# An antibody Fv against a phage tail assembly protein from Arcobacteraceae

Target sequence: MNSKNKKTVAYLGDQKLELSTPLKIGGKDITEIVIKEPKVKDLKAVSHIKDDLEQTITLIANKSGFTIDEVEDFPTHIYMKLQELVKPFLS

Starting Fv, with heavy chain (HC) and light chain (LC) each numbered sequentially: VH: QVQLQQSGAELVRPGTSVKVSCKASGYSITDGLMQWIKQRPGQGLEWIGVIFPDLDLTDYNANFKGKATLTADKSSSIVYMQLSSLTSDDSAVYFCAREVYLGSVISFYWGQGTTLTVSS VL: DVVMTQTPLSLPVSLGDQASISCSSSQSIKEFLNFNSLHWYLQKPGQSPKLLIYKISKRQSGVPDRFSGSGSGTYFTLKISRVEAEDLGVYFCSQTDLMSWTFGGGTKLEIK

Predicted complex (target, then binder):
């Protein structure tokens, strides 16, 4: 008997990363990054991308409102935390 | 560099509870997921569950629901696993572990393990 | 819900032999996102598992090239081209599936 309670995926809503030191993007000081909860269409939009990093960067860009070039310029530790924030949406 | 330092060995009696800690250094536990794994002597690895402290999310293997409880102290970067209603079947080594992705490169970090002996 | 099945459970060898270990999953492993894949570990007595191969076929830094991984879908293989004494121990396949991990039952590589 499968006793896991994960059959129903809960809606998590948008997630927010607060930045203790502002990130300068396009001449603006960014104090938070919001990742909107992906819909099926957002997953379809990146499904053809073969490179793992490019695929994940593109999904994050599409759901955060930053361009791919901007996400590629994030400090690595900020990007990695955003990457972890995406995982619960997809489980 | 990332390190996971676990609390020391425990010798406990049946029917009690124990709390094992995993202290993260080189990063904050709010940065992502942390996994817990059980291994009985001479046996395979068994996934217990996962915690994402920043989102207050936990998930458990069905076999450990009601047995294991994962909590965190974000300010000290420590994750705790509590095991309740201990029996001899709980005697095992317990590991905390974490994976970190950057592109196609994955780094895996394992604690050194905490040996739990439940004896009457 | 994924079940990982390893074969064989015990693999007796002579040093210098080729060894092959299989791992099958009850569900196809989908790698189109960066978070889902299959990995191989070696564990020696009293130690934490040591990563050998990640993302099916990528060798971890410091792992000799006699180790290779392959597979797709539901079936995966770890091969050791020439077994050395340091290779003895228990091998585990593992799936990372978003937030959770699943392990195979293990394969003990031991001397005949």
């Amino acid at each position: 008997m499968n006793s896991k309670n994960k059959k129903t995926v809960a809606y998590l809503g948008d997630q927010k990363l607060e930045l203790s030191t502002p990130l300068k993007i396009g001449g603006k000081d960014i104090t938070e990054i919001v990742i909107k909860e992906p819909k099926v269409k957002d997953l379809k939009a990146v499904s053809h991308i073969k490179d793992d990093l490019e695929q994940t960067i593109t999904l994050i860009a599409n759901k955060s409102g930053f361009t791919i070039d901007e996400v590629e310029d994030f400090p690595t530790h900020i990007y990695m935390k955003l990457q972890e924030l995406v995982k619960p949406f997809l489980s | 560099q990332v390190q996971l330092q676990q609390s020391g060995a425990e010798l406990v009696r049946p029917g009690t509870s124990v709390k094992v800690s995993c202290k993260a250094s080189g990063y904050s536990i709010t940065d992502g997921l942390m996994q817990w794994i059980k291994q009985r002597p001479g046996q395979g690895l068994e996934w217990i569950g996962v915690i994402f402290p920043d989102l207050d999310l936990t998930d458990y293997n069905a076999n450990f629901k009601g047995k294991a409880t994962l909590t965190a102290d974000k300010s000290s970067s420590i994750v705790y696993m509590q095991l309740s209603s201990l029996t001899s079947d709980d005697s095992a080594v317990y590991f905390c572990a974490r994976e970190v992705y950057l592109g196609s490169v994955i780094s895996f970090y394992w604690g050194q393990g905490t040996t739990l002996t439940v004896s009457s | 819900d994924v079940v990982m099945t390893q074969t064989p459970l015990s693999l007796p060898v002579s040093l210098g032999d080729q060894a092959s270990i299989s791992c099958s999953s009850s569900q196809s492993i989908k790698e189109f996102l960066n978070f889902n894949s299959l990995h191989w570990y070696l564990q020696k007595p009293g130690q934490s598992p040591k990563l050998l191969i990640y993302k099916i076929s990528k060798r971890q830094s410091g792992v000799p090239d006699r180790f290779s991984g392959s597979g797709s879908g539901t079936y995966f293989t770890l091969k050791i081209s020439r077994v050395e004494a340091e290779d003895l121990g228990v091998y585990f396949c593992s799936q990372t599936d978003l937030m959770s991990w699943t392990f195979g039952g293990g394969t003990k590589l031991e001397i005949k």

All structures and binding changes described here are computational predictions, not experimental observations.

## CDR-H3, CDR-H1 and CDR-L1

The first candidate pairs HC L102E with LC N34R, and these mutations are predicted to compromise affinity. They introduce charges into CDR-H3 and CDR-L1, but neither the candidate nor the starting design can be placed reliably on the target, so contacts offer no explanation. The starting design remains the parent.

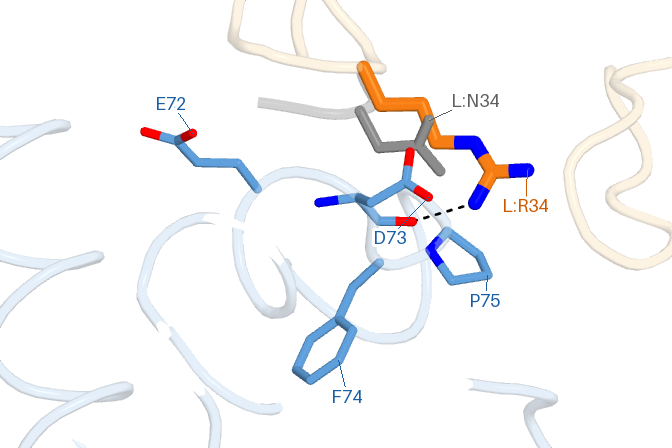
LC N34R near target E72, D73, F74 and P75, with the parent overlaid on the candidate's pose; in close-ups the old side chain is gray, the new one orange and the target blue. These views use one predicted model apiece and draw its polar contacts as dashes; the text follows the consensus of the predictions, so the two can differ.

The candidate with HC G32S and HC S104K is predicted to bind better than the parent. A defined binding mode emerges, with HC S32 resting against target E84, while HC K104 has no consistent partner. Serine adds a small polar side chain and may restrain CDR-H1, but the gain cannot be assigned to either mutation alone. Both are carried forward.

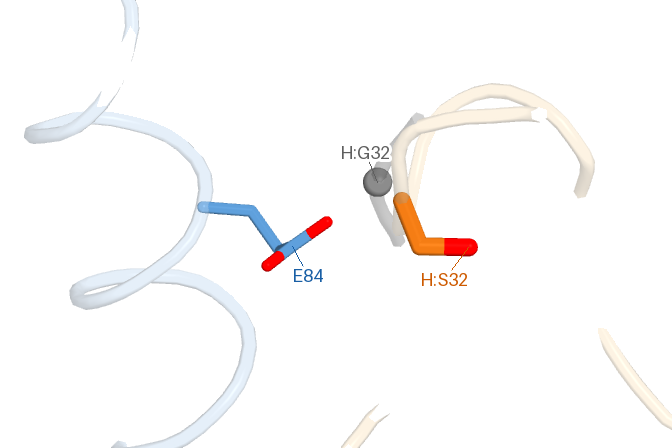
HC G32S beside target E84.

With HC L102Y and LC N34S, the Fv is expected to bind less tightly than the parent. In the parent, HC L102 lies against target L53, T76 and Y79, while LC N34 touches target D52 and L53 and hydrogen-bonds to D52, T56 and Q83. The candidate has no dependable pose. Disturbing both sets of contacts at once may be the cause, and the parent stays.

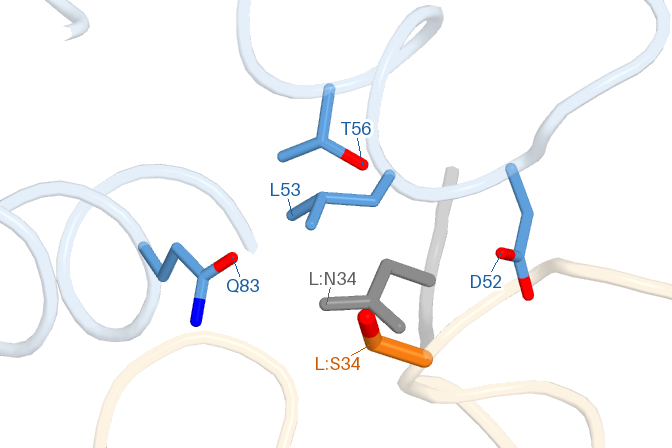
LC N34S overlaid on the parent's pose, with target D52, L53, T56 and Q83.

For HC S32D with LC F35L, the predicted verdict is strongly unfavorable, and the binding mode becomes uncertain. Aspartate would put a negative charge beside target E84, where serine sat. Leucine would shrink the ring with which LC F35 covers target T56, Q83, V86, K87 and L90. Either could account for the loss, and neither is kept.

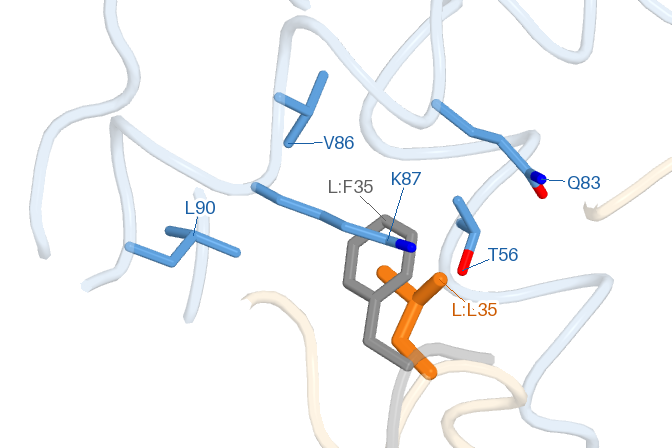
LC F35L overlaid on the parent's pose, with target T56, Q83, V86, K87 and L90.

## The target's C-terminal helix and its surroundings

The candidate carrying HC Y101I and LC L98S is modelled to associate with the target more readily than the parent. HC I101 preserves the backbone hydrogen bond to target Q83. In CDR-L3, where leucine only touched target L90, serine touches both L90 and K87 and hydrogen-bonds to the K87 backbone.

Elsewhere, HC E99 gains a salt bridge to target K87, LC L33 reaches L90 and LC M99 reaches S91, although HC L33 loses its packing against E84. The smaller side chains may let the loops settle closer to the helix. The pair is carried forward together.

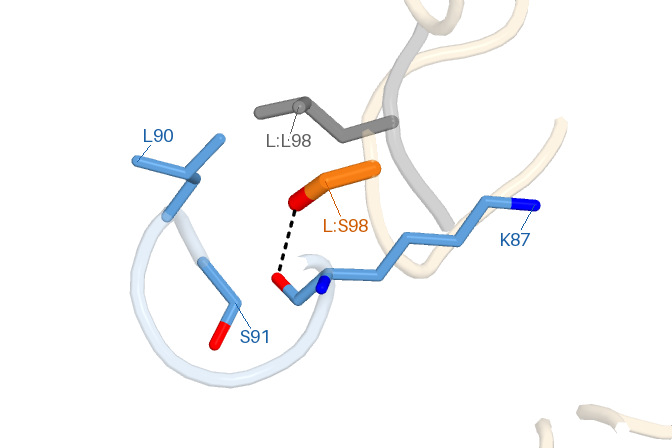
LC L98S with target K87, L90 and S91.

The LC N34S mutation on its own is predicted to spare affinity. In this parent the asparagine only grazes target D52, T56 and Q83. Serine contacts D52 and hydrogen-bonds to it, while LC L33 loses target L59. These changes appear to balance, and the parent is unchanged.

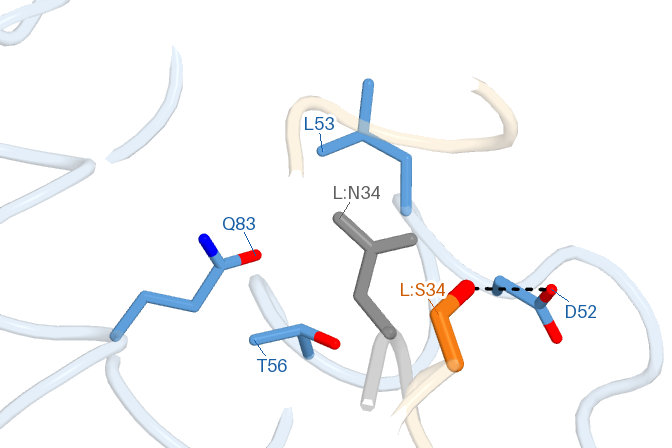
LC N34S with target D52, L53, T56 and Q83.

Compared with the parent, the HC L55I candidate has equivalent predicted binding. This CDR-H2 leucine leans on target Q15 and L85, whereas isoleucine only brushes those residues and P88. HC F52 picks up a contact with target K81. The site seems to accept either aliphatic shape, and leucine stays.

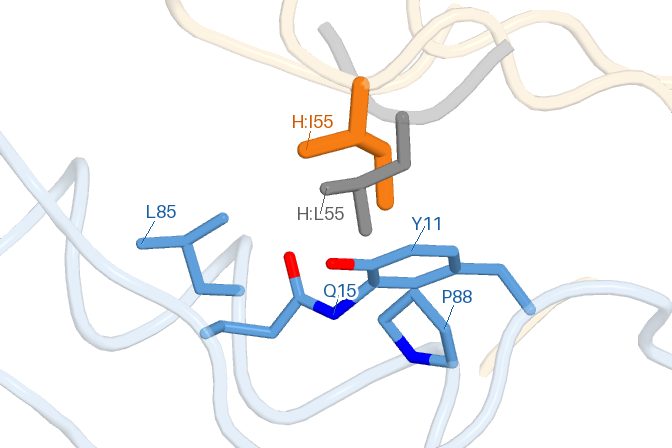
HC L55I with target Y11, Q15, L85 and P88.

The candidate combining HC S32N and HC L55W is expected to bind far less tightly than the parent. Both mutations enlarge residues already in contact, HC S32 with target E84 and HC L55 with target Q15 and L85, and no credible pose remains. Crowding is a plausible cause, though the responsible position is unresolved. Both are dropped.

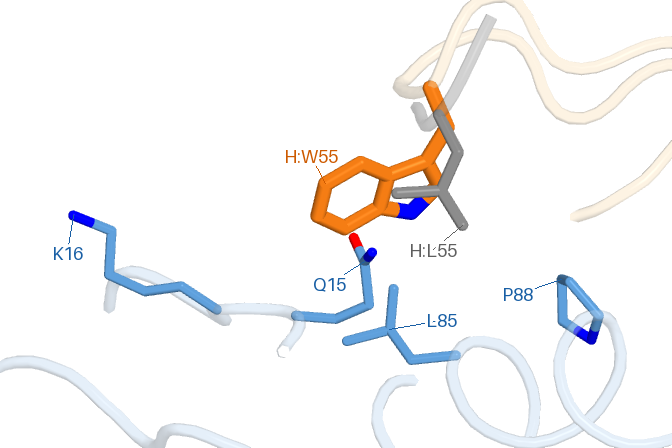
HC L55W overlaid on the parent's pose, with target Q15, K16, L85 and P88.

For LC N34S with LC S98L, the predicted verdict is strongly unfavorable, and the Fv no longer docks convincingly. LC N34 makes only light contacts, and its replacement alone was neutral on this same parent, so suspicion falls on the return to LC L98. Leucine lacks a hydroxyl to offer the backbone of target K87 and needs more room beside L90. The parent keeps its serine.

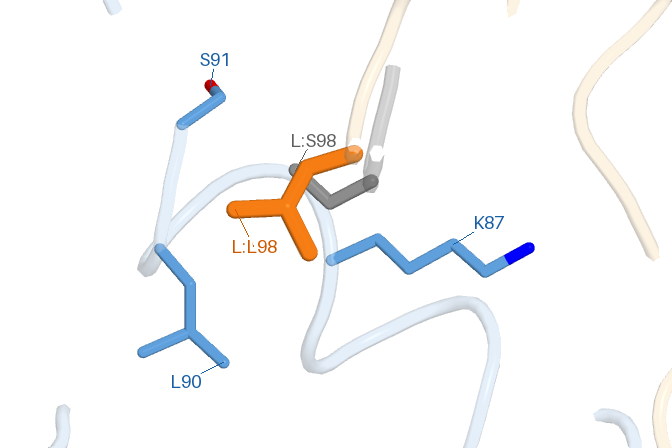
LC S98L with target K87, L90 and S91.

## Target D52 to T56, and CDR-H2

The HC G103I candidate is modelled to associate more readily than the parent. Glycine scarcely reaches target L53, whereas isoleucine sits against it, probably burying exposed hydrophobic surface. HC K104 also comes into contact with L53, and LC F32 with target S47. Target K81 changes partners, releasing HC T30 and D54 and forming a salt bridge with HC D31. This single mutation is carried forward.

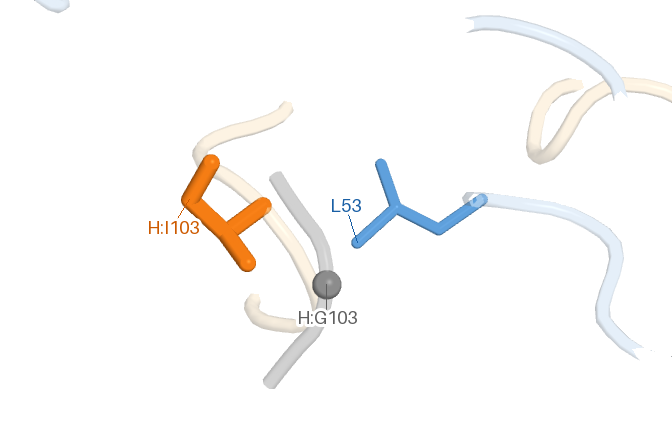
HC G103I against target L53.

On the new parent, the LC N34S mutation is predicted to leave affinity about the same. Asparagine's packing against target D52 and L53 gives way to hydrogen bonds with the D52 backbone and T56, and LC F35 loses target V86. The added polar contacts bring no evident net benefit, so asparagine stays.

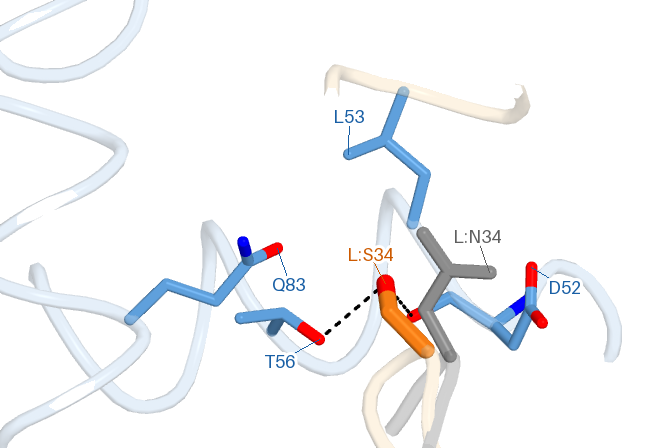
LC N34S with target D52, L53, T56 and Q83.

Set against the parent, the candidate with HC L55I and HC I103L has better predicted binding. HC I55 shifts from target Q15 and L85 to P88, and HC L103 keeps the contact with target L53. Target K81 leaves HC D31 and recovers its hydrogen bond with HC T30 and salt bridge with HC D54, while LC L33 loses a backbone hydrogen bond to target T56.

Both mutations change shape without changing size, which suggests a finer fit. The earlier neutral result for HC L55I hints that HC L103 matters, but it came from a different parent and does not isolate the cause. Both are carried forward.

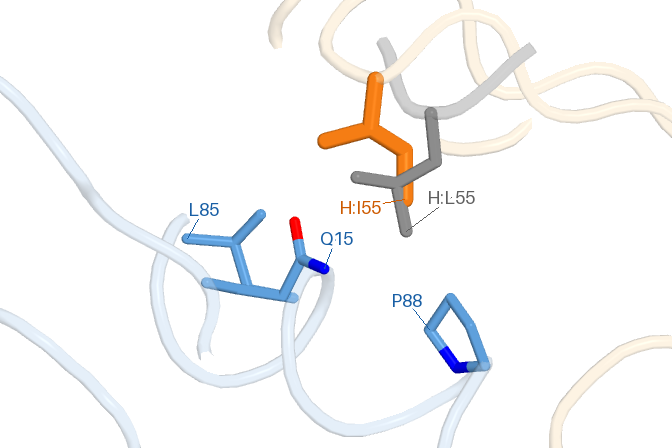
HC L55I with target Q15, L85 and P88.

## CDR-L1 and the heavy-chain loops

With LC F32L and LC F35S, the Fv is expected to bind far less tightly than the parent. LC F32 covers target V46, S47 and Q55, and LC F35 spans target T56, Q83, V86, K87 and L90. Without these rings the model finds no trustworthy pose, probably because much of CDR-L1's nonpolar contact surface is gone. Their separate contributions are unknown, and both phenylalanines stay.

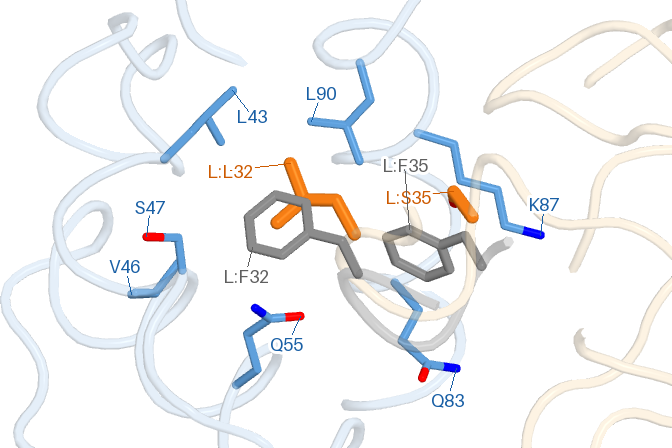
LC F32L and LC F35S with target L43, V46, S47, Q55, Q83, K87 and L90.

For HC S32G with LC N34S, the predicted verdict is neutral. Glycine retains only a faint contact with target E84. LC S34 just skims target D52, L53 and T56, giving up asparagine's hydrogen bonds to T56, though the LC L33 backbone gains one. Target K81 again trades HC T30 and D54 for D31. Neither replaced side chain appears essential at this stage, and the parent stands.

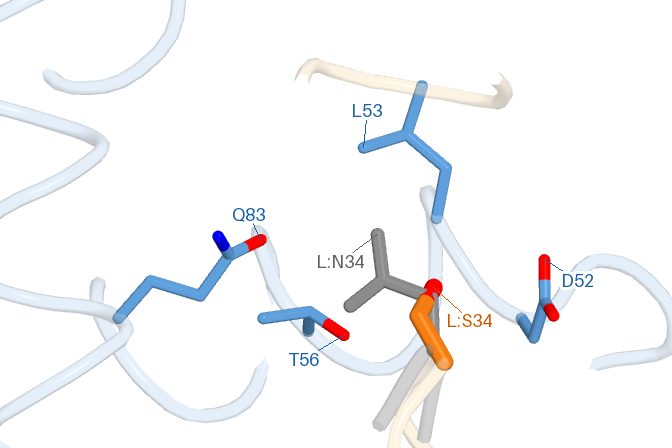
LC N34S, from the candidate that also carries HC S32G, with target D52, L53, T56 and Q83.

Carrying LC N34S alone, the Fv is modelled to associate as readily as the parent. Serine again loosens the contacts with target D52, L53 and T56, and the LC L33 backbone takes up hydrogen bonding to T56, perhaps in compensation. HC D54 loses its packing with target K81, and LC F35 with T56. The mutation is not kept.

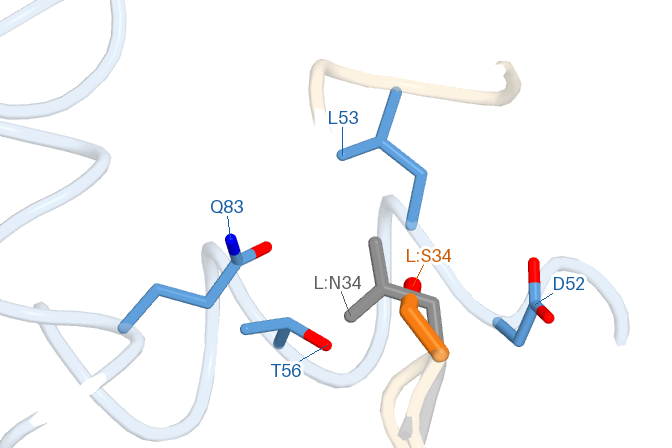
LC N34S alone, with target D52, L53, T56 and Q83.

The HC L102Y mutation is predicted to spare affinity. Tyrosine lies against target M80 just as leucine does, so there seems to be room for a ring but no reward for it. Target T56 exchanges its contacts with LC N34 and F35 for a hydrogen bond to the LC L33 backbone. The earlier loss with HC L102Y and LC N34S may therefore reflect their combination or that earlier parent. Leucine stays.

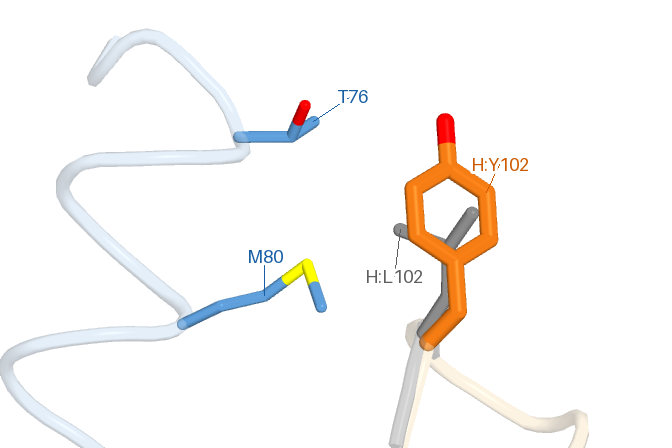
HC L102Y with target T76 and M80.

Against the parent, the candidate with HC T58I and LC N34S has equivalent predicted binding. Neither threonine nor isoleucine at HC position 58 engages the target consistently. LC S34 gives up asparagine's packing against target D52 and L53 but hydrogen-bonds to the D52 backbone and T56. Target T56 also gains the LC L33 backbone bond and loses LC F35. Neither mutation is carried forward.

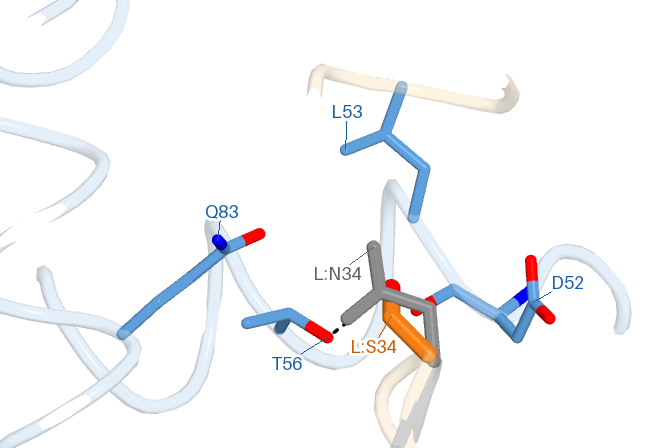
LC N34S, from the candidate that also carries HC T58I, with target D52, L53, T56 and Q83.

## The whole interface

The best design differs from the start by HC G32S, L55I, Y101I, G103L and S104K, and LC L98S. It is predicted to bind far better than the starting Fv, with a confidently modelled interface.

Final sequence: VH: QVQLQQSGAELVRPGTSVKVSCKASGYSITDSLMQWIKQRPGQGLEWIGVIFPDIDLTDYNANFKGKATLTADKSSSIVYMQLSSLTSDDSAVYFCAREVILLKVISFYWGQGTTLTVSS VL: DVVMTQTPLSLPVSLGDQASISCSSSQSIKEFLNFNSLHWYLQKPGQSPKLLIYKISKRQSGVPDRFSGSGSGTYFTLKISRVEAEDLGVYFCSQTDSMSWTFGGGTKLEIK

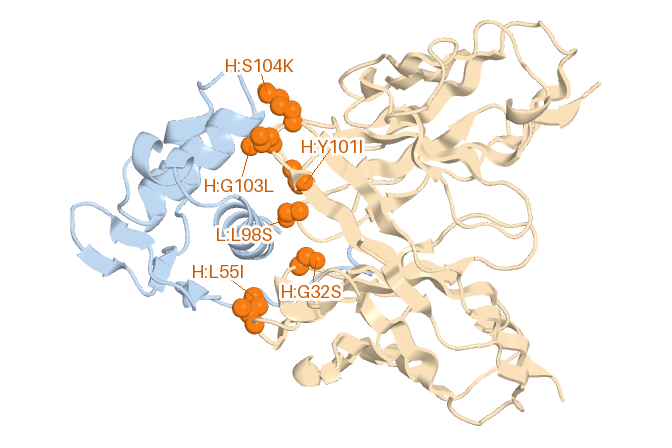
The final complex, with the target in pale blue, the binder in pale orange and side chains that differ from the start as orange spheres.

The predictions favor broad hydrophobic coverage of the target's helices. In CDR-L1, LC F32 covers target V46, S47 and Q55, LC L33 reaches L59 and L90, and LC F35 bridges T56 and the Q83 to L90 stretch. Both rings are best preserved, although they were only replaced in double mutants. Target L53 favors a branched aliphatic residue over glycine at HC 103, the one gain traced to a single mutation. Target M80 accepts leucine or tyrosine at HC 102, and P88 is met by aliphatic HC I55 and L57.

Along the C-terminal helix, the models favor small side chains at close contacts. LC S98, carried with HC I101, hydrogen-bonds to the backbone of target K87, and HC 32 suits serine or glycine beside target E84. Complementary charges complete the interface: HC E99 with target K87, HC D54 with K81, HC K104 with D51 and LC K55 with D52. LC E31 also lies near target D52, a possible repulsion that remains untested.

The predictions argue against restoring leucine at LC 98 and, less certainly because the mutations came in pairs, against aspartate or asparagine at HC 32, tryptophan at HC 55 and smaller residues at LC 32 and 35. Exchanging asparagine for serine at LC 34 rearranges hydrogen bonds with no predicted benefit.